A protein surface that mixes hydrophobic side chains with charged loops asks two things of a binder: cover the greasy patches, and give polar groups partners in exchange for the water they lose. Here that surface belongs to the ZU5 domain of human SH3 domain-binding protein 4, and the binder is a 94-residue helical miniprotein. All structures and binding effects described here are computed, not measured.

Target sequence: TNIVCKLDSSGGAVQLPDTSISIHVPEGHVAPGETQQISMKALLDPPLELNSDRSCSISPVLEVKLSNLEVKTSIILEMKVSAEIKNDLFSKSTVGLQCLRSDSKEGPYVSVPLNCSCGDTVQAQLHNLEPCMYVAVV

Starting binder: PSKEEEKKQVKEISAQFSGVEMEALKLGVKQAMVMNGGSRKQLPSMGRNAYRFFRFLMLQYFEQNGYSLSAAKKVVKREKPRVMRLAREMLLNN

Predicted structure:
Amino acid sequence: TNIVCKLDSSGGAVQLPDTSISIHVPEGHVAPGETQQISMKALLDPPLELNSDRSCSISPVLEVKLSNLEVKTSIILEMKVSAEIKNDLFSKSTVGLQCLRSDSKEGPYVSVPLNCSCGDTVQAQLHNLEPCMYVAVV
Amino acid sequence: PSKEEEKKQVKEISAQFSGVEMEALKLGVKQAMVMNGGSRKQLPSMGRNAYRFFRFLMLQYFEQNGYSLSAAKKVVKREKPRVMRLAREMLLNN
Repeated sequence: TNIVCKLDSSGGAVQLPDTSISIHVPEGHVAPGETQQISMKALLDPPLELNSDRSCSISPVLEVKLSNLEVKTSIILEMKVSAEIKNDLFSKSTVGLQCLRSDSKEGPYVSVPLNCSCGDTVQAQLHNLEPCMYVAVV
Repeated sequence: PSKEEEKKQVKEISAQFSGVEMEALKLGVKQAMVMNGGSRKQLPSMGRNAYRFFRFLMLQYFEQNGYSLSAAKKVVKREKPRVMRLAREMLLNN
């Protein structure tokens, strides 16, 4: 799944089709008269590094690229995840949600701060044109 | 664990597997559906993702119940073809 979207200084929201992934671009992220092109691609089979005996990815790998790197505001990645393990058999398997980022598909993946996690929604700030991944792990 | 102890654990895990497998698989299917935004367009990848979450849950369950990960991994691997087919069927029915 793949999308390319062109935005001006008014910003907007960009939804990746057939996923729960969106990017929210604030007004003023580029100067008036300038444009931004956002490329998003979902990689549905995450690398083995993210899925081990004690960890498991719960989102696609999102590859994000920006054409205009002179960004004046934070750009927000938002993703719906299923972190609800409210089953008596597996209640001890519910653990802290992490967002991981990597400069490449192969890694290394490192934790980045979450803006918020409200129930089944994760937000993180994009800082660069590198791929970002979101992982809930135990 | 010795090879003898691992064989004993594999037998014990096998005896308990059917009692927890369906609940773990339901959660795996739910996770895969959320990842795809409810879309069925990518069924093979959804099946693989459902299985990965299923495997994660089963390994954690048996480790929490005192079994080695090595023994649990053997059982989960043995059951993988059957579980993958069941996951695909469940995805098609949702």

At the start, the binder's helix 1 lies against target I58, L89 and F90, while helix 2 covers target C56 and pairs charges with target D45, D53 and R54. Each mutant is compared with the incumbent, the best design so far. Mutated positions always belong to the binder.

Changing N to A at position 36 and R to N at position 52 would probably improve binding. Position 36, on helix 1, only grazes the target either way. On helix 2, N52 keeps contact with target N51 but gives up arginine's packing on P46 and salt bridge to D45, which now hydrogen-bonds to binder S45. That bond may offset the loss, though neither mutation can be credited alone. Both are carried forward.

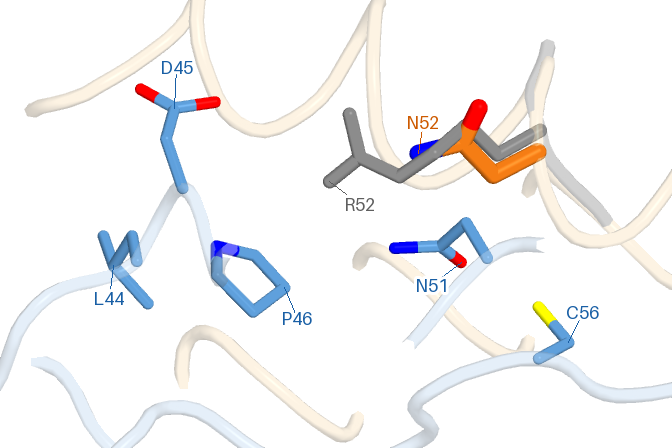
R to N at position 52, with the old side chain gray, the new one orange, and target residues including D45, P46 and N51 blue. Each close-up shows one of several predicted models, with close polar atoms joined by dashes; the text follows the consensus of the predictions, so the two can differ.

If you change M to W at position 35, A to K at position 36 and Q to N at position 60, predicted binding goes down. Methionine rests on target I58, S59 and P60; tryptophan leaves I58 and spreads toward target T19, I21 and L44, perhaps too bulky for the original fit. The other two positions make only glancing contact. The incumbent stays.

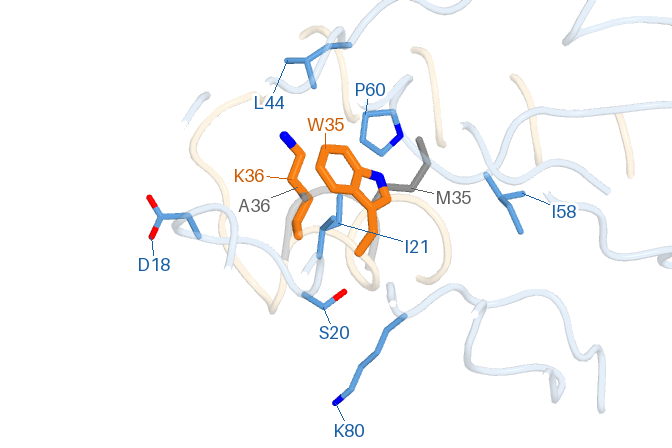
M to W at position 35 and A to K at position 36, near target S20, I21, L44, I58 and P60.

With E to K at position 23 and V to L at position 34, the modelled binder appears to bind just as tightly. On helix 1, K23 keeps the hydrogen bond to target N87 and adds a salt bridge to D88, while L34 trades target S20, K80 and V81 for S82. Gains and losses may cancel, and neither mutation is kept.

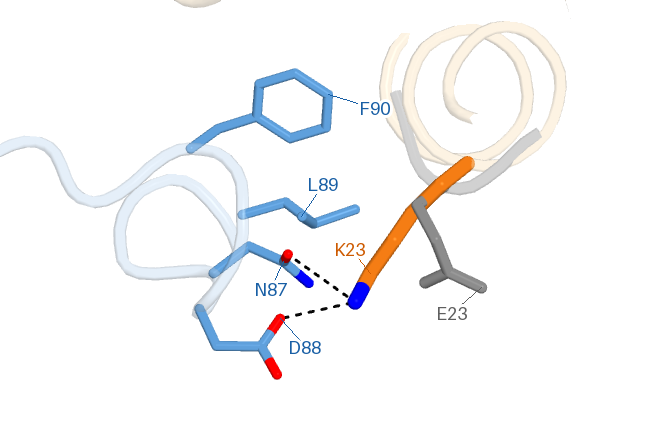
E to K at position 23, beside target N87, D88, L89 and F90.

Bottom line on Q to N at position 31 and Y to F at position 51: improved predicted binding. The shorter amide still touches target I58 but loses glutamine's hydrogen bonds to the backbone of target I58 and S82. Position 51 has no lasting contact before or after, so the contacts do not explain the gain. This mutant becomes the incumbent.

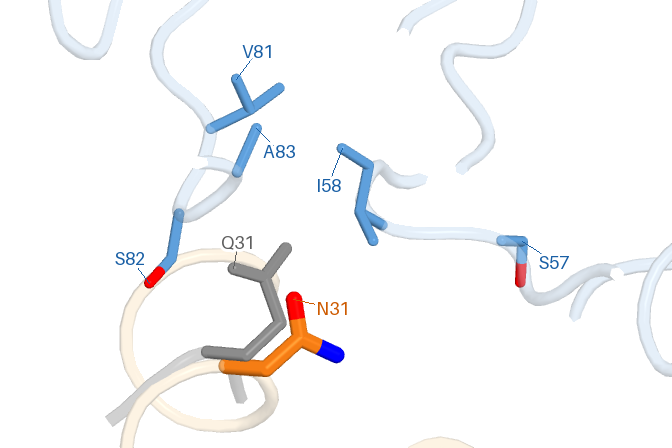
Q to N at position 31, near target I58 and S82.

If L to I at position 27 and Q to M at position 60 were introduced, binding would probably be compromised. On helix 1, isoleucine meets target N87 and F90 just as leucine does. On helix 2, methionine settles against target S93 and V95, where glutamine has little contact. Nothing here clearly accounts for the decline, and the mutant is dropped.

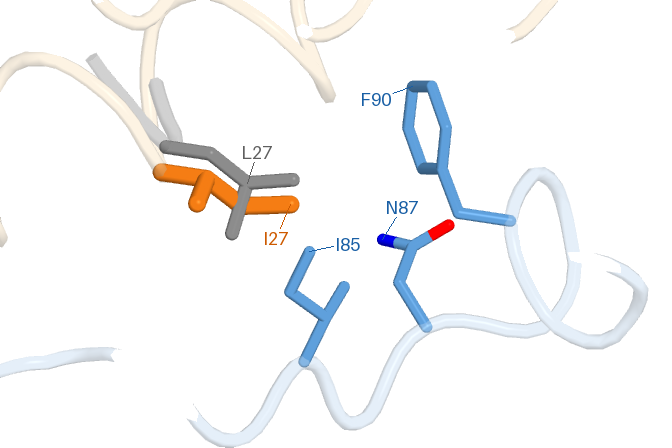
L to I at position 27, with target I85, N87 and F90.

If you pair L to I at position 27 with F to L at position 53, predicted binding stays put. I27 now reaches target E84 and I85 as well, and L53, on helix 2, adds target I85 to phenylalanine's partners, C56 and I58. Binder K30 gains a salt bridge to target E84, but contacts with target S52, D53 and S82 are lost, possibly evening things out. The incumbent holds.

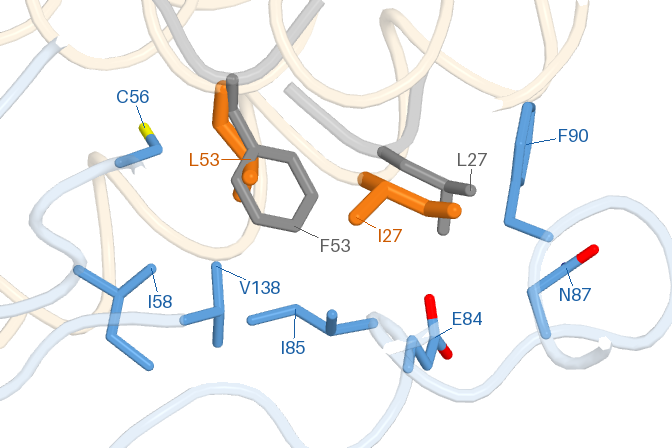
L to I at position 27 and F to L at position 53, among target C56, I58, E84, I85 and F90.

With Q to M at position 60 and N to K at position 65, the binder is predicted to hold the target about as tightly. M60 gains packing against target F90 and S93, while position 65 stays out of contact. Binder A24 loses its own contact with target F90, suggesting that packing is merely redistributed. Neither mutation is retained.

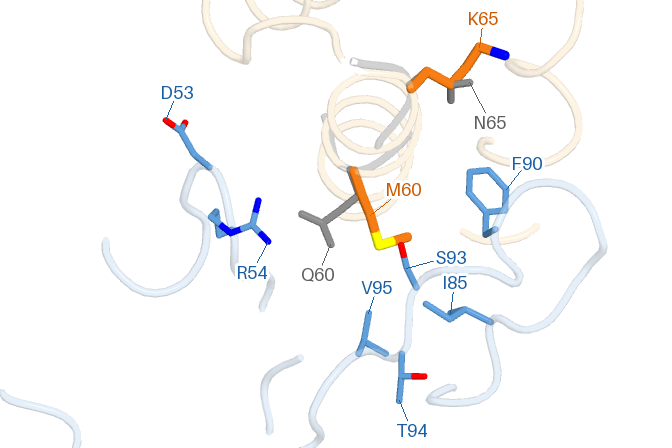
Q to M at position 60 and N to K at position 65, with target R54, F90 and S93.

The predicted result of Q to M at position 60 with L to M at position 86: binding unaffected. M60 again lies against target F90 and S93, and position 86, on helix 3, has no stable target contact in either form. Extra contact need not mean a better design, and the incumbent remains.

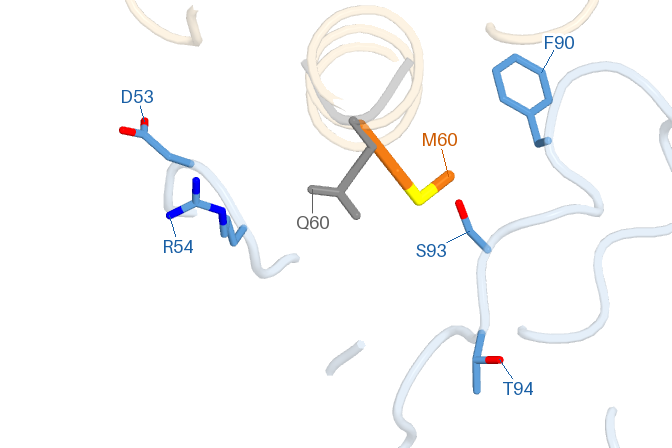
Q to M at position 60, near target D53, R54, F90 and S93.

Changing E to K at position 23, N to P at position 52 and F to L at position 53 would probably weaken binding. K23 loses the hydrogen bond to target N87, P52 only brushes target N51, and L53 swaps target I58 for I85. Proline lacks the backbone NH that a helix uses, making it a plausible but unproven culprit. The mutant is set aside.

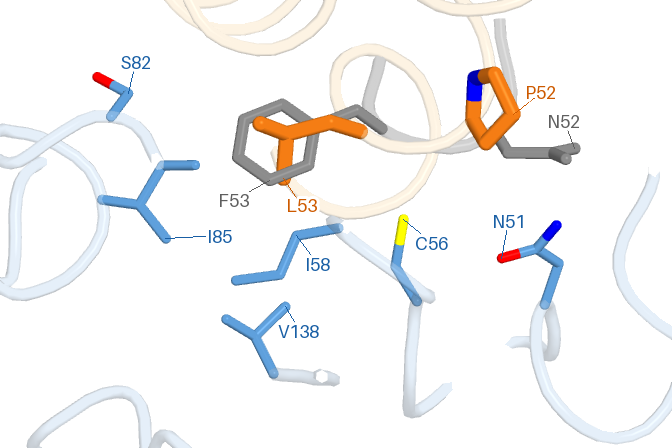
F to L at position 53 and N to P at position 52, with target N51, C56, I58 and I85.

If you change G to H at position 37 and F to S at position 53, computed binding falls. Histidine, in the loop after helix 1, gains packing on target T19 and I21. Small, polar serine loses phenylalanine's hold on target C56 and I58, which probably leaves this hydrophobic patch poorly covered. The incumbent is unchanged.

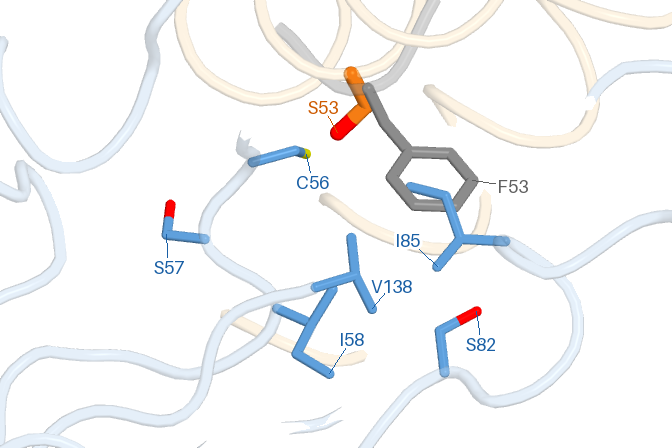
F to S at position 53, facing target C56, S57, I58 and I85.

With L to I at position 27, R to K at position 40 and F to L at position 53, the modelled binder appears to bind slightly more tightly. I27 adds target E84 and I85, L53 shifts from target I58 to I85, and binder K30 forms a salt bridge with target E84. Only K40 separates this mutant from the earlier neutral pairing at 27 and 53, yet that loop position makes no lasting contact, so the small gain has no clear cause. All three mutations enter the incumbent.

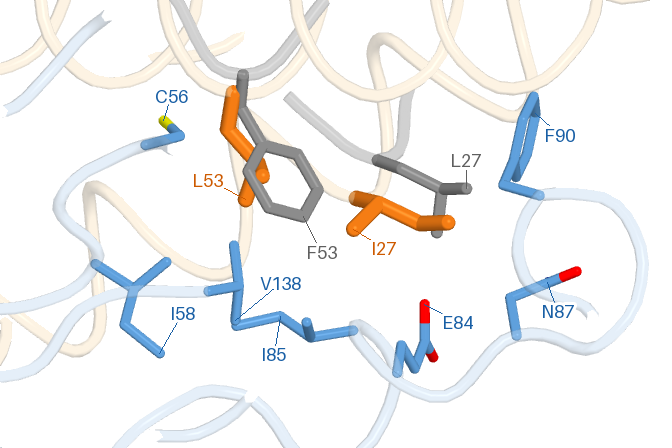
L to I at position 27 and F to L at position 53, with target C56, E84, I85, N87 and F90.

Bottom line on Q to M at position 60 and Q to G at position 64: predicted binding unaffected. The incumbent's glutamines hydrogen-bond to the backbone of target F90 and L89, respectively. Both bonds go, M60 leans on target R54, and G64 hardly reaches target K92. New packing elsewhere may compensate. The mutations are not kept.

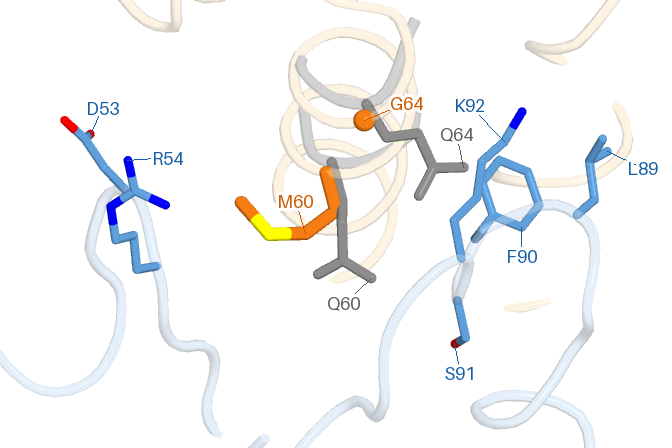
Q to M at position 60 and Q to G at position 64, near target R54, L89, F90 and K92.

If E to T at position 23 and S to K at position 45 were introduced, binding would probably be untouched. Threonine keeps target F90 but loses N87 and L89. On helix 2, lysine replaces serine's hydrogen bond to target D45 with a salt bridge, which may balance that loss. The incumbent stands.

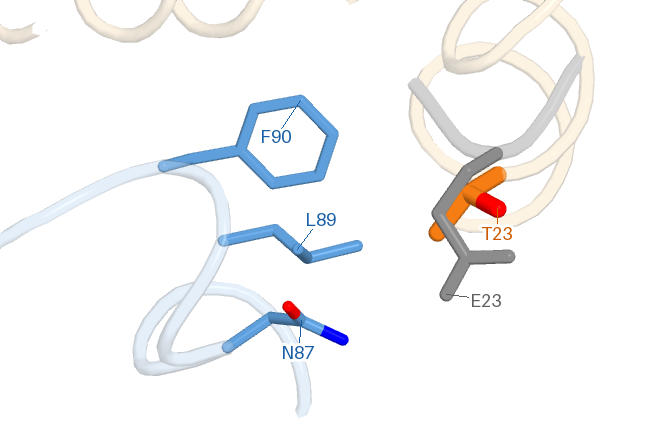
E to T at position 23, beside target N87, L89 and F90.

If you change L to M at position 53 and F to R at position 56, expected binding goes down. M53 keeps leucine's partners, target C56 and I85. R56 still lies along target R54 to C56 and adds a backbone hydrogen bond, but loses target V138. A charge beside target R54 is plausibly a poor substitute for an aromatic ring. Neither mutation is adopted.

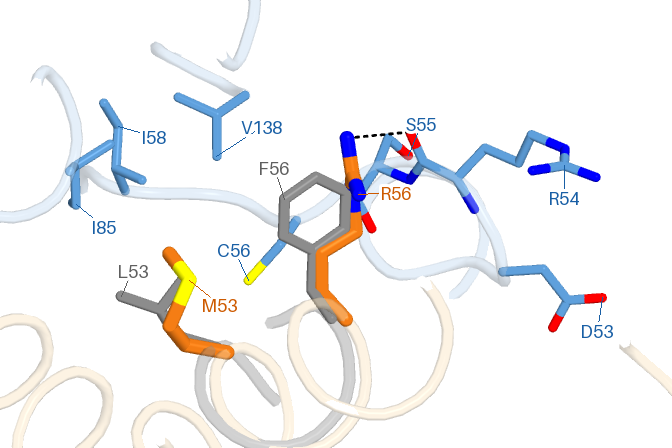
F to R at position 56 and L to M at position 53, with target R54, C56, I85 and V138.

With I to Q at position 27, M to Y at position 35 and L to H at position 59, the binder is predicted to bind less tightly. Q27 keeps target I85 but loses E84, N87 and F90, and Y35 withdraws from target I58 and S59. New hydrogen bonds, from Y35's backbone to target S20 and from H59 to the backbone of target D53, apparently fail to repay the lost packing. The incumbent stays.

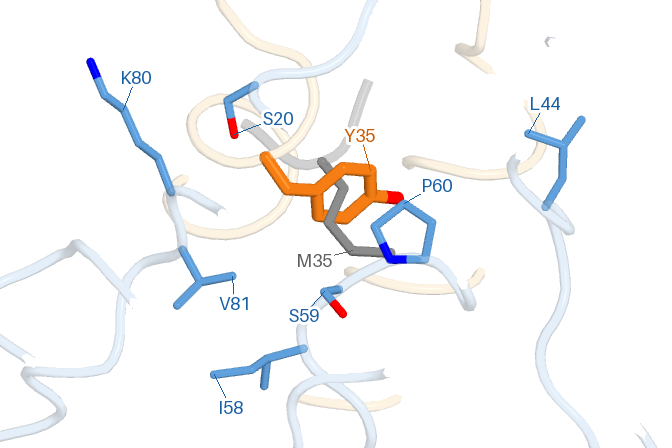
M to Y at position 35, near target S20, I58, S59 and P60.

The prediction for V to L at position 20 and Q to F at position 64: binding unaffected. Position 20 only skims target L89 and F90 with either residue. F64 keeps target K92 and exchanges a hydrogen bond to the backbone of L89 for packing on S93, seemingly an even trade. This mutant is not carried forward.

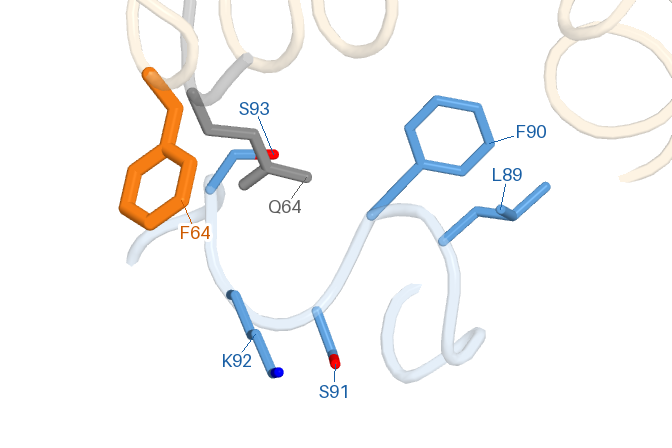
Q to F at position 64, beside target L89, K92 and S93.

The best design overall carries I27, N31, A36, K40, F51, N52 and L53, and is predicted to bind far better than the start, with a confidently modelled interface.

Final binder: PSKEEEKKQVKEISAQFSGVEMEALKIGVKNAMVMAGGSKKQLPSMGRNAFNLFRFLMLQYFEQNGYSLSAAKKVVKREKPRVMRLAREMLLNN

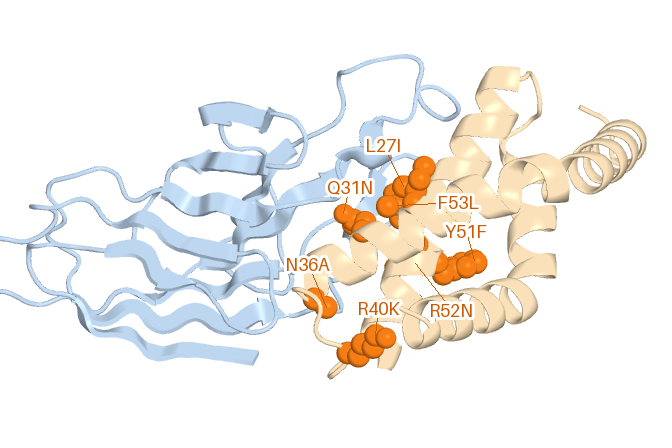
The final complex, with the target pale blue, the binder pale orange and side chains that differ from the start as orange spheres.

For this target, the predictions favor a hydrophobic center: a branched aliphatic residue at binder position 27 against target I85 and F90, methionine at 35 over target I58 to P60, leucine or phenylalanine at 53 on target C56, and phenylalanine at 56 reaching target V138. Around it, the favored design pairs binder K30, K41 and R48 with target E84, D18 and D45, binder R55 and K73 with target D53, and binder E63 with target R54, although these pairs are not tested directly. Asparagines at 31 and 52 accompany predicted gains, while positions 23, 45 and 64 tolerate some variety.

The predictions lean against large aromatics at 35, proline at 52, and polar or charged residues at 27, 53 or 56. Each is seen only alongside other mutations, but together they suggest preserving the central packing before seeking extra hydrogen bonds.